Student: The target is the N-terminal domain-containing protein of a type I restriction enzyme R subunit from Flavobacteriales, with this sequence: MRKLNLPLFDFKIKKEKEKNVIFDEIRKKWIILTPEEWVRQNFIKYILSKNYPKSLINCEKVFYINNIQKRYDIVVYNSSGETDILVECKSPKIKICNDHFDQVMRYNLELQSKNIIITNGLDHFYFYYDTNNKKYLQQKDLSIYTK

The starting design is a 94-residue minibinder: SFADRIRALLEELWTSFAAVATSEEERREAESARRSSRRYGRGLDRGRGDEAFLFLLMSAAFYEKRHPDRISPEARRFLRGLSDRYDAIERARR

This is the structural model for those sequences.
Amino acid sequence: MRKLNLPLFDFKIKKEKEKNVIFDEIRKKWIILTPEEWVRQNFIKYILSKNYPKSLINCEKVFYINNIQKRYDIVVYNSSGETDILVECKSPKIKICNDHFDQVMRYNLELQSKNIIITNGLDHFYFYYDTNNKKYLQQKDLSIYTK
Amino acid sequence: SFADRIRALLEELWTSFAAVATSEEERREAESARRSSRRYGRGLDRGRGDEAFLFLLMSAAFYEKRHPDRISPEARRFLRGLSDRYDAIERARR
């Protein structure tokens, strides 16, 4: 598997009929291991390594924008049920560009997430909502979980 | 107007990044980003200043990461000051 710009984590990976599959600990099932799925699974482990409770992490959650069904990559809720983190994952082969930011911004119209993250596993961009100034600001990393 | 000042800030950003493009791929990326910038600028007439600012912030982060050694000191100061400039424009609107 390609080395990412994230800590090294352990995974359950096996080969099934000429394709690699990885075990998703959140959804508790085997998923076809694509380059983008590799980024998603590594970022889930990274979130867990920052002490976020596993029960608050959701993958591939469905939502609607203008009655069109969309699906998040990773969403983390706070203890009040509000969206705490929204992550958009891309394959490491894809350079992050403004069209990718457009997609995340559209998702966030519905979610109003406190934190927005865009990653291809090599480059990571972290933004958080500052309630005092009523705007997003950039930060360097994901914060450690606090209740 | 507030909208005109934010649109000018958006154009200043992309003019700065177009100046450092050295390959056809980089020029296409800069032009695509400029088109998106203008779309968010048009959204200002509908009260979407927060979306335009988030686009500015994200775009600056993207281009600074892609071109760390080709951005002039003047452009870097502009990028690092975007939040303060936006706040000043917001304050002047009130």
């Amino acid at each position: 598997m390609r080395k990412l710009n994230l800590p090294l984590f352990d995974f359950k990976i096996k080969k099934e009929k000429e394709k690699n599959v990885i075990f998703d600990e959140i959804r508790k099932k085997w998923i076809i291991l694509t380059p983008e799925e590799w980024v998603r699974q590594n970022f889930i482990k990274y979130i867990l390594s920052k002490n976020y409770p596993k029960s608050l992490i959701n993958c591939e959650k469905v939502f609607y924008i203008n009655n069109i069904q969309k699906r998040y990559d990773i969403v983390v809720y706070n203890s009040s049920g509000e969206t705490d983190i929204l992550v958009e994952c891309k394959s490491p082969k894809i350079k992050i560009c403004n069209d990718h930011f457009d997609q995340v911004m559209r998702y966030n119209l519905e979610l109003q997430s406190k934190n927005i993250i865009i990653t291809n596993g090599l480059d990571h961009f972290y933004f958080y909502y500052d309630t005092n100034n009523k705007k997003y600001l950039q930060q360097k990393d994901l914060s450690i979980y606090t209740k | 107007s507030f909208a005109d000042r934010i649109r000018a800030l958006l154009e200043e950003l992309w003019t700065s990044f177009a100046a450092v493009a050295t390959s056809e791929e980089e020029r296409r990326e800069a032009e695509s980003a400029r088109r998106s910038s203008r779309r968010y600028g048009r959204g200002l007439d509908r009260g979407r200043g927060d979306e335009a600012f988030l686009f500015l912030l994200m775009s600056a982060a993207f281009y600074e990461k892609r071109h760390p050694d080709r951005i002039s000191p003047e452009a870097r100061r502009f990028l690092r000051g975007l939040s303060d400039r936006y706040d000043a424009i917001e304050r002047a609107r009130r």

How does it sit?

Tutor: Every structure and binding outcome here is computed, not measured. The binder's third helix lays Leu54, Leu57, Met58, Ala61 and Phe62 across a hydrophobic target patch that includes Phe101, Met105, Phe125, Phe127 and Tyr136. Around it, binder Glu25, Arg39, Lys65 and Asp87 form salt bridges with target Lys95, Asp102, Asp123 and Lys135, respectively.

Student: The first candidate makes the replacements S36N and L57W. Binder Ser36 grazes target Asp99 and Asp102, while Leu57 rests on Phe127, Tyr136 and Leu137. How would you describe the impact on binding?

Tutor: The predicted impact is strongly negative, and no reliable pose is found. Tryptophan may be too bulky for leucine's place, though Asn36 could share the blame.

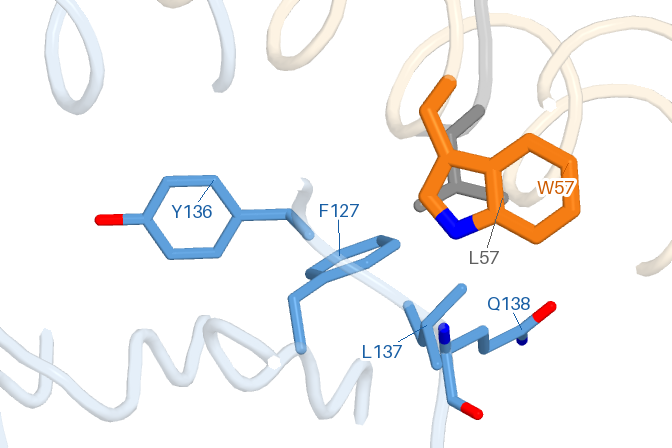
L57W beside target Phe127, Tyr136 and Leu137, with the old side chain gray, the new one orange and target residues blue. The close-ups each come from a single predicted structure, whose polar contacts are dashed; some don't hold up in repeat predictions, and the text doesn't count them.

Student: Do E51N and A61P leave binding unchanged? Binder Glu51 lies against target Met105 and Leu109, and Ala61 against Phe125 and Phe127.

Tutor: No, predicted binding falls sharply, and the placement becomes uncertain. Proline cannot donate a backbone hydrogen bond and may distort the main contact helix, but its effect is not isolated.

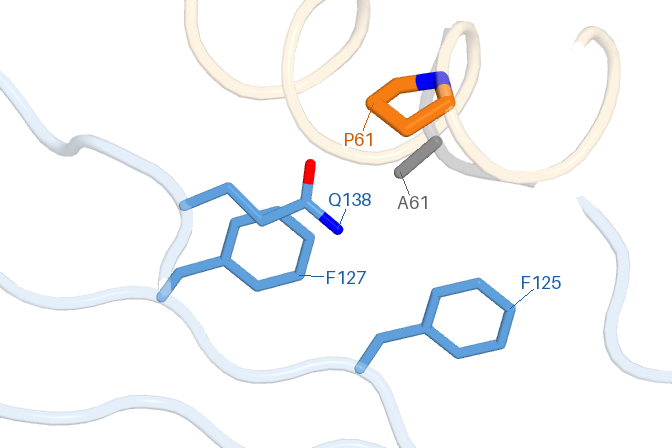
A61P, laid onto the earlier pose, near target Phe125 and Phe127.

Student: Could R39K with L54D boost affinity? Binder Arg39 pairs with target Asp102, and Leu54 touches Met105 and Tyr136.

Tutor: No, the pair is predicted to reduce binding greatly, leaving no dependable pose. Lysine keeps the positive charge, so I suspect the aspartate, which would be costly to bury among hydrophobic groups.

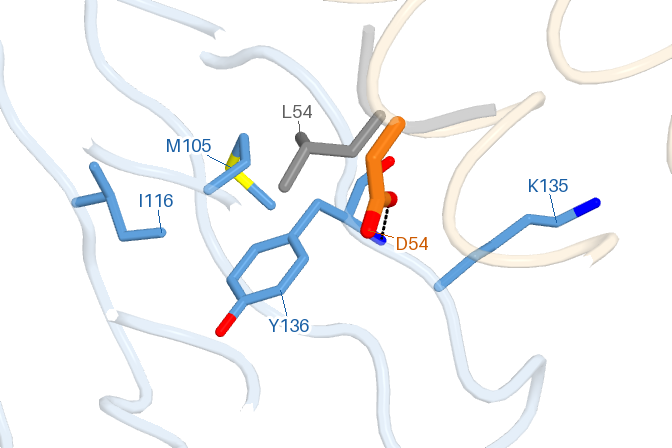
L54D near target Met105 and Tyr136.

Student: Binder Glu51 touches target Met105 and Leu109, and Tyr86 leans on Lys135. True or false: E51M with Y86E would outperform the baseline, our best design so far.

Tutor: False, it is predicted to underperform badly, with no settled pose. Methionine near hydrophobic residues and glutamate near lysine both sound plausible, and the contacts offer no explanation.

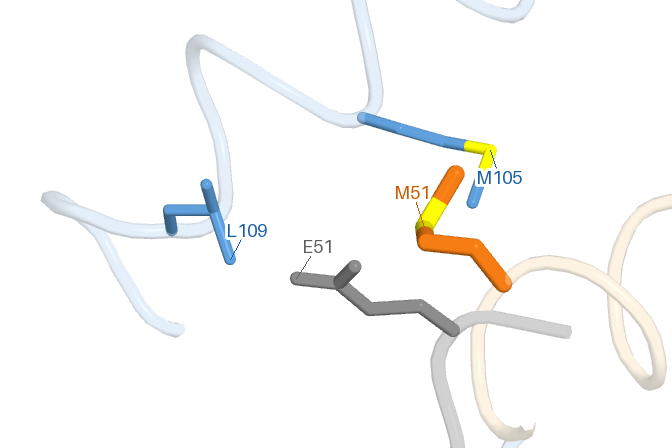
E51M, laid onto the earlier pose, near target Met105 and Leu109.

Student: What impact do S32E and A33E have? Binder Ser32 brushes target Asp99, and Ala33 sits against Asn98.

Tutor: A very negative one is expected, and no pose is trustworthy. The added carboxylates may be repelled by target Asp99 and Asp102.

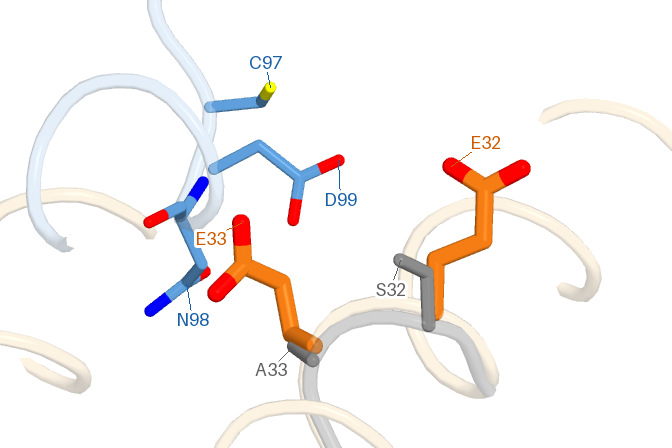
S32E and A33E, laid onto the earlier pose, near target Asn98 and Asp99.

Student: Does L57M alone leave binding unchanged? That is the binder leucine on target Phe127, Tyr136 and Leu137.

Tutor: No, computed binding goes down. Met57 only skims Phe127. Binder Leu54 picks up target Phe101 and Phe127, but Ser83 loses a hydrogen bond to Lys135. Leucine's branched shape seems to fit better than a flexible chain.

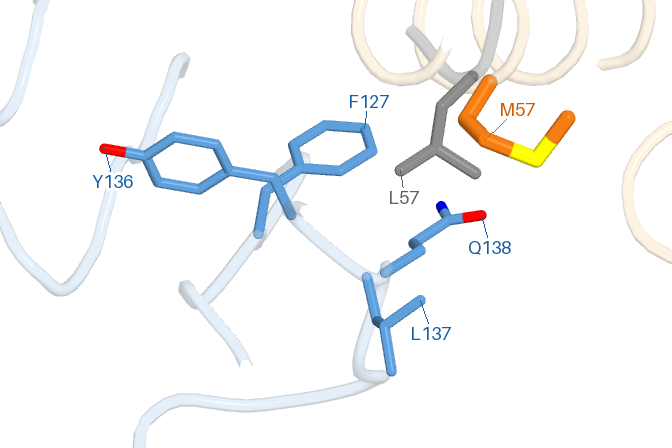
L57M beside target Phe127, Tyr136 and Leu137.

Student: Could R39Q with L57D strengthen binding? They replace the binder's partner for target Asp102 and that same leucine.

Tutor: No, they are expected to weaken binding severely, and no convincing pose emerges. Losing a salt bridge and putting charge on the hydrophobic patch could each be responsible.

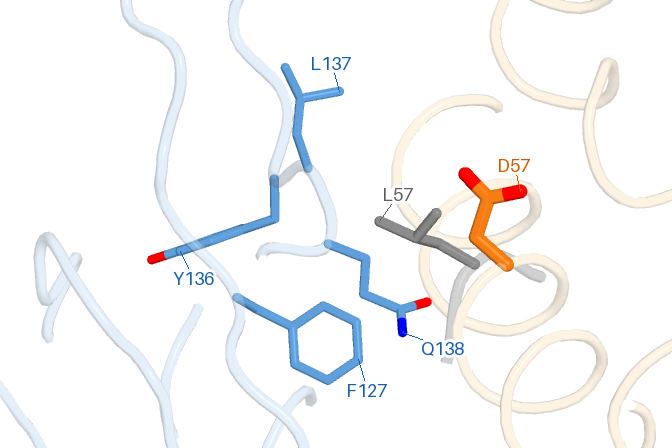
L57D beside target Phe127, Tyr136 and Leu137.

Student: Phe2, in the binder's first helix, has no lasting target contact. True or false: F2K would beat the baseline.

Tutor: True, it is predicted to bind better, and it becomes the baseline. Lys2 also stays off the target, so contacts do not explain the gain. Lysine may simply suit the binder's own surface.

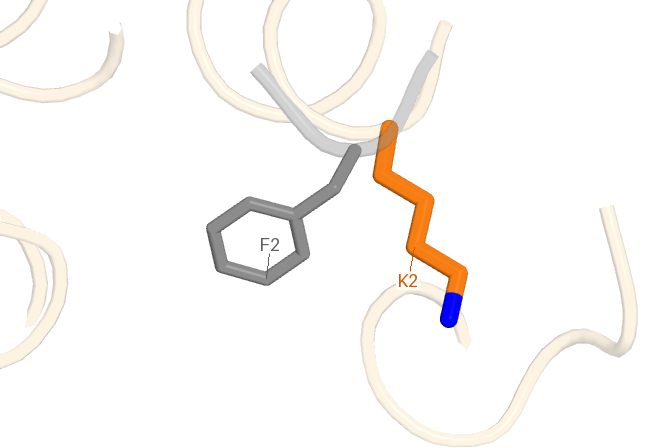
F2K, with no target residue close enough to draw.

Student: Binder Arg35 and Gly43, in the second helix, also lack steady target contacts. How do R35S and G43D affect binding?

Tutor: Very negatively, according to the prediction. Neither new residue engages the target, although binder Leu54 gains contact with Phe127 and Tyr86 with Lys135. That does not explain the drop, which might arise within the binder's fold.

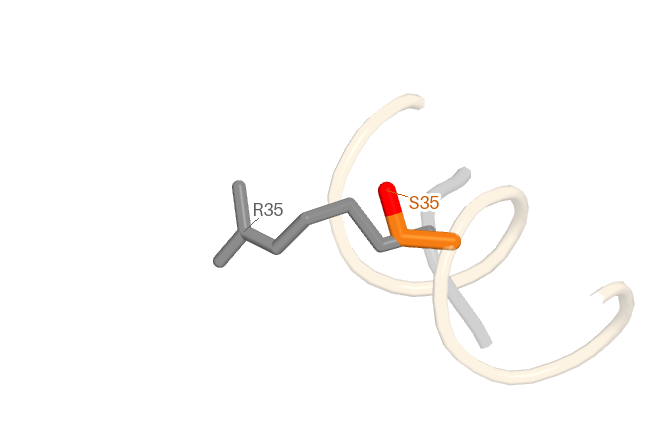
R35S, with no target residue close enough to draw.

Student: Do A33L and M58W leave binding unchanged? In this baseline, binder Ala33 just reaches target Asn98, and Met58 touches Phe101, Ile116 and Phe127.

Tutor: No, predicted binding goes up, and both are carried forward. Trp58 spreads over target Ile96, Cys97, Asn98, Phe101, Phe125 and Phe127, and hydrogen-bonds to Asn98. Binder Leu33 rests on Asn98 too, and Ser32 and Ser36 gain hydrogen bonds to it as Ser59 loses its own. Tryptophan's broad ring and polar NH plausibly suit a hydrophobic hollow with a polar rim, but the credit belongs to the pair.

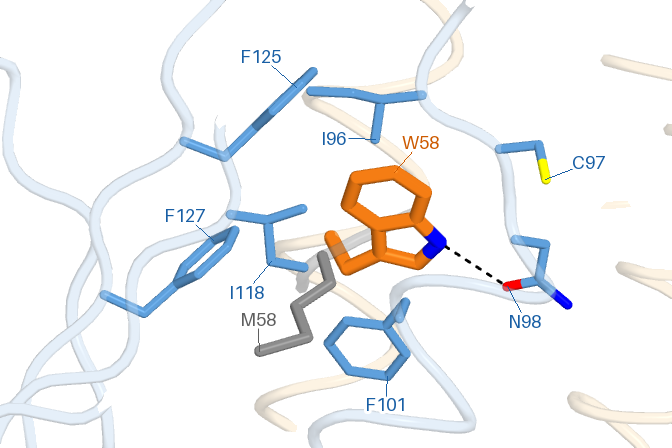
M58W among target Ile96, Cys97, Asn98, Phe101, Phe125 and Phe127.

Student: Could F53L with L54Q raise affinity? Binder Phe53 lies on target Lys135 and Tyr136, and Leu54 now meets Phe101, Met105, Phe127 and Tyr136.

Tutor: No, computed affinity is considerably lower. Leu53 keeps only Lys135, Gln54 loses both phenylalanines, and binder Ser32 and Leu33 let go of Asn98. Reduced hydrophobic coverage is a reasonable explanation.

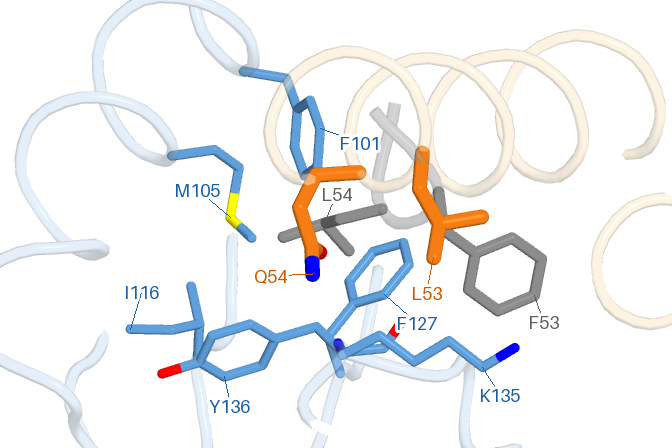
F53L and L54Q near target Phe101, Met105, Phe127, Lys135 and Tyr136.

Student: Binder Ser36 now hydrogen-bonds to target Asn98 and Asp102. True or false: S36Q would outperform the baseline.

Tutor: False, it is expected to underperform. Gln36 bonds to both and adds packing, but Leu33's contact and Ser32's backbone hydrogen bond with Asn98 disappear. The longer side chain may displace its neighbors.

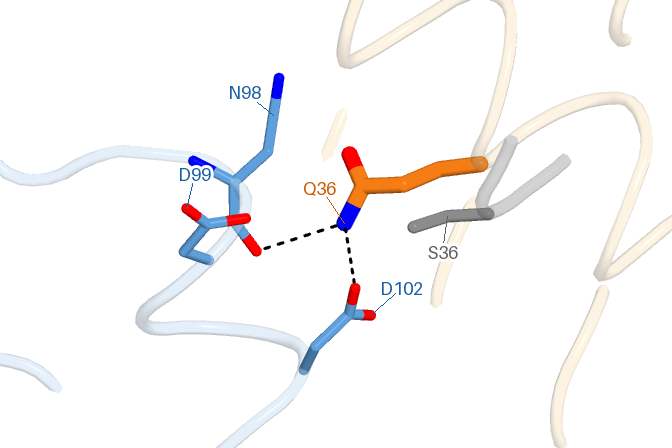
S36Q near target Asn98 and Asp102.

Student: What is the impact of F53W with F62L? Binder Phe53 covers target Lys135 and Tyr136, while Phe62 now only grazes Ile96, Cys97 and Phe125.

Tutor: It is predicted to be positive, and this becomes the baseline. Trp53 keeps both contacts and adds a hydrogen bond to Tyr136's backbone, while Leu62 touches Ile96 and Phe125 lightly. The new bond may help, though neither replacement is tested alone.

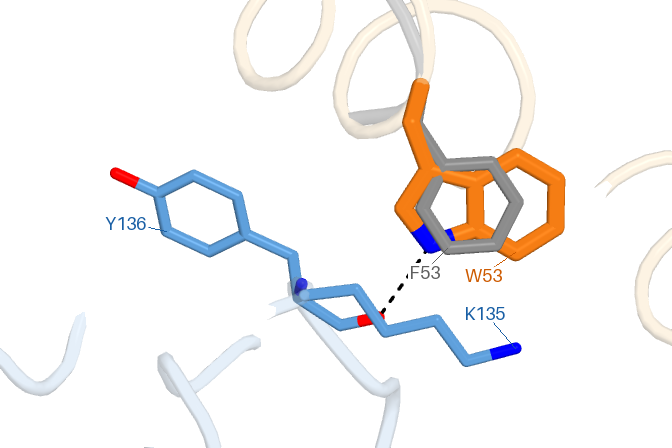
F53W beside target Lys135 and Tyr136.

Student: Do L33D and L57I leave binding unchanged? Binder Leu33 rests on target Asn98, and Leu57 on Phe127, Tyr136 and Leu137.

Tutor: No, modelled binding drops steeply and the pose shifts. Asp33 hydrogen-bonds with Asn98, but binder Ser32 loses its bonds there, and Glu25 parts from target Lys95. Ile57 misses Tyr136. Charge at 33 or altered branching at 57 could be at fault.

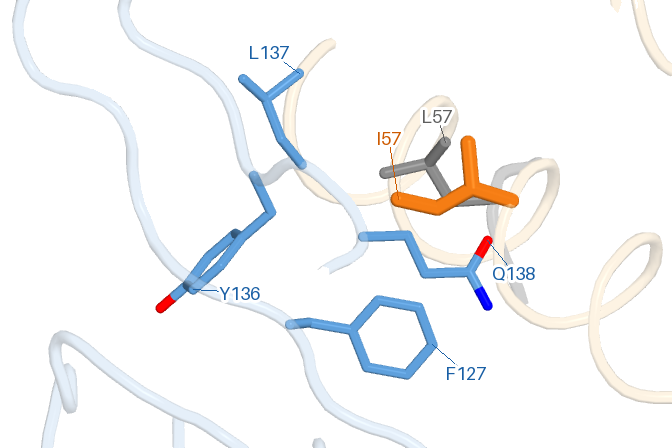
L57I beside target Phe127, Tyr136 and Leu137.

Student: Could L54Q with F55Y boost binding? Binder Leu54 spans target Phe101, Met105, Phe127 and Tyr136, and Phe55 touches Phe101.

Tutor: No, the pair is expected to reduce it. The binder shifts, Gln54 retains only Met105, and Tyr55 meets Asn98 instead. Added polarity may loosen the hold on Phe101, and new contacts with target Gln138 apparently cannot compensate.

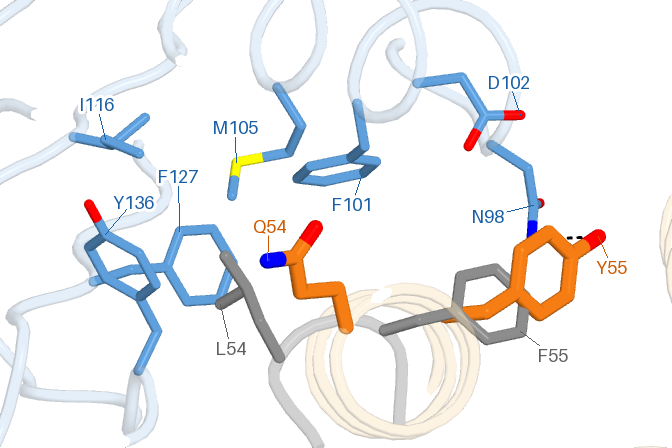
L54Q and F55Y near target Asn98, Phe101, Met105, Phe127 and Tyr136.

Student: Binder Phe55 touches target Phe101, while Arg66 lies along Lys95 and hydrogen-bonds to Ile96's backbone. True or false: F55R with R66Q would beat the baseline.

Tutor: False, it is predicted to fall far behind. Arg55 keeps Phe101 and gains a salt bridge with Asp102, while Gln66 keeps Lys95 but loses the backbone bond. Losing that bond or partly burying a charge may outweigh the new bridge.

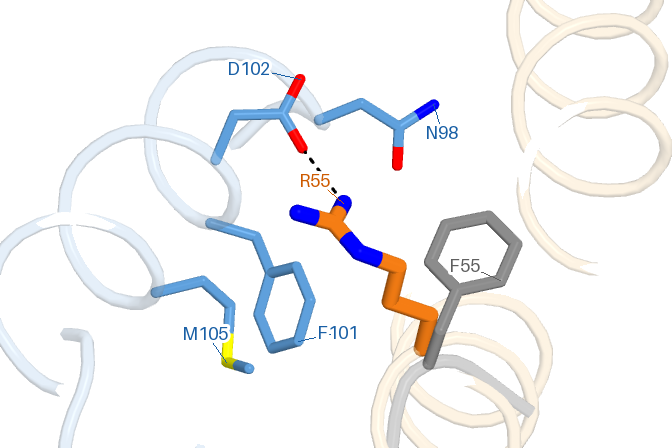
F55R near target Phe101 and Asp102.

Student: How would you rate Y40R with W58L? Binder Tyr40 touches target Phe101, and Trp58 fills the hollow between Asn98 and the phenylalanines.

Tutor: Strongly negative for predicted binding. Arg40 pairs with Asp102 and touches Met105. Leu58 reaches Phe101, Met105 and Phe127 but gives up Ile96, Cys97, Asn98 and Phe125, and binder Ser32 and Ser36 lose their Asn98 bonds. This fits a need for the large ring, although Arg40 may contribute.

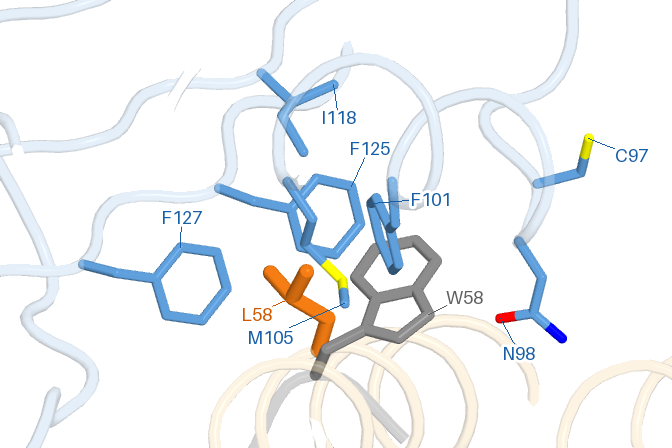
W58L near target Asn98, Phe101, Met105, Phe125 and Phe127.

Student: Does R94Q leave binding unchanged? Arg94, at the binder's tip, has no steady target contact.

Tutor: Yes, predicted binding is about the same, so the baseline keeps arginine. Gln94 also stays clear of the target, which probably explains the tie.

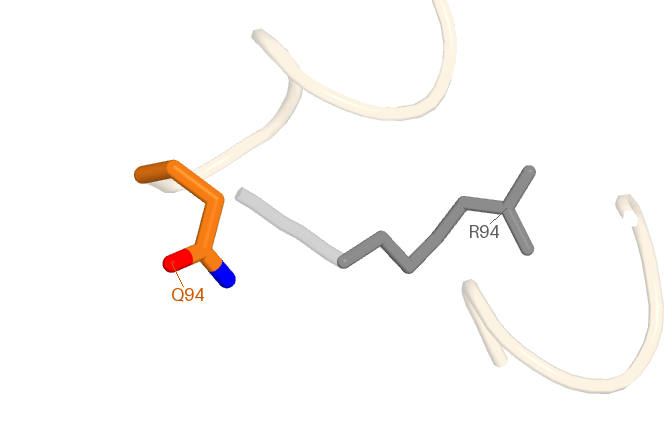
R94Q, with the old binder laid onto the new pose and no target residue close enough to draw.

Student: Which design is best overall?

Tutor: The one carrying F2K, A33L, F53W, M58W and F62L, predicted to bind far better than the start, with a confidently modelled interface: SKADRIRALLEELWTSFAAVATSEEERREAESLRRSSRRYGRGLDRGRGDEAWLFLLWSAALYEKRHPDRISPEARRFLRGLSDRYDAIERARR

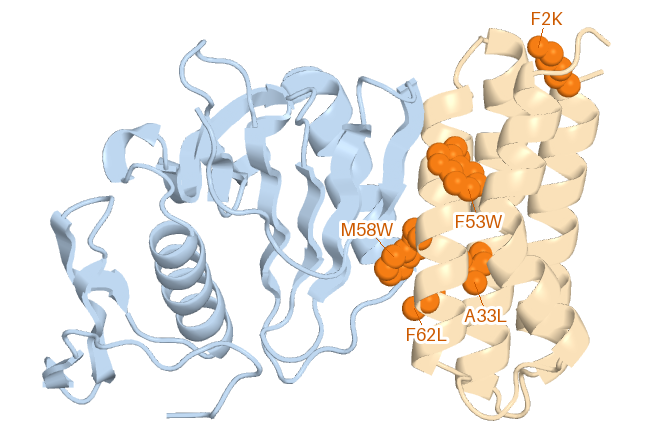
The final complex, with the target pale blue, the binder pale orange and side chains that differ from the start as orange spheres.

Student: So what does this target want from a binder?

Tutor: The predictions favor a hydrophobic third helix over target Phe101, Met105, Phe125, Phe127 and Tyr136. On the binder, that means leucines at 54 and 57, phenylalanine at 55, alanine at 61, and tryptophans at 53 and 58, which both pack and hydrogen-bond. Around target Asn98, they favor small serines at 32 and 36 with leucine at 33. At the rim, the best design keeps the salt bridges of binder Glu25, Arg39, Lys65 and Asp87, and Arg66's bond to the target backbone.

They disfavor polar or charged residues on the hydrophobic face, acids facing target Asn98 and Asp99, proline in the contact helix, a smaller residue at 58, and every substitute tried for Leu57. Most of that evidence comes from paired replacements, so individual preferences remain inferences. An extra hydrogen bond or salt bridge seems worthwhile only when the surrounding packing survives.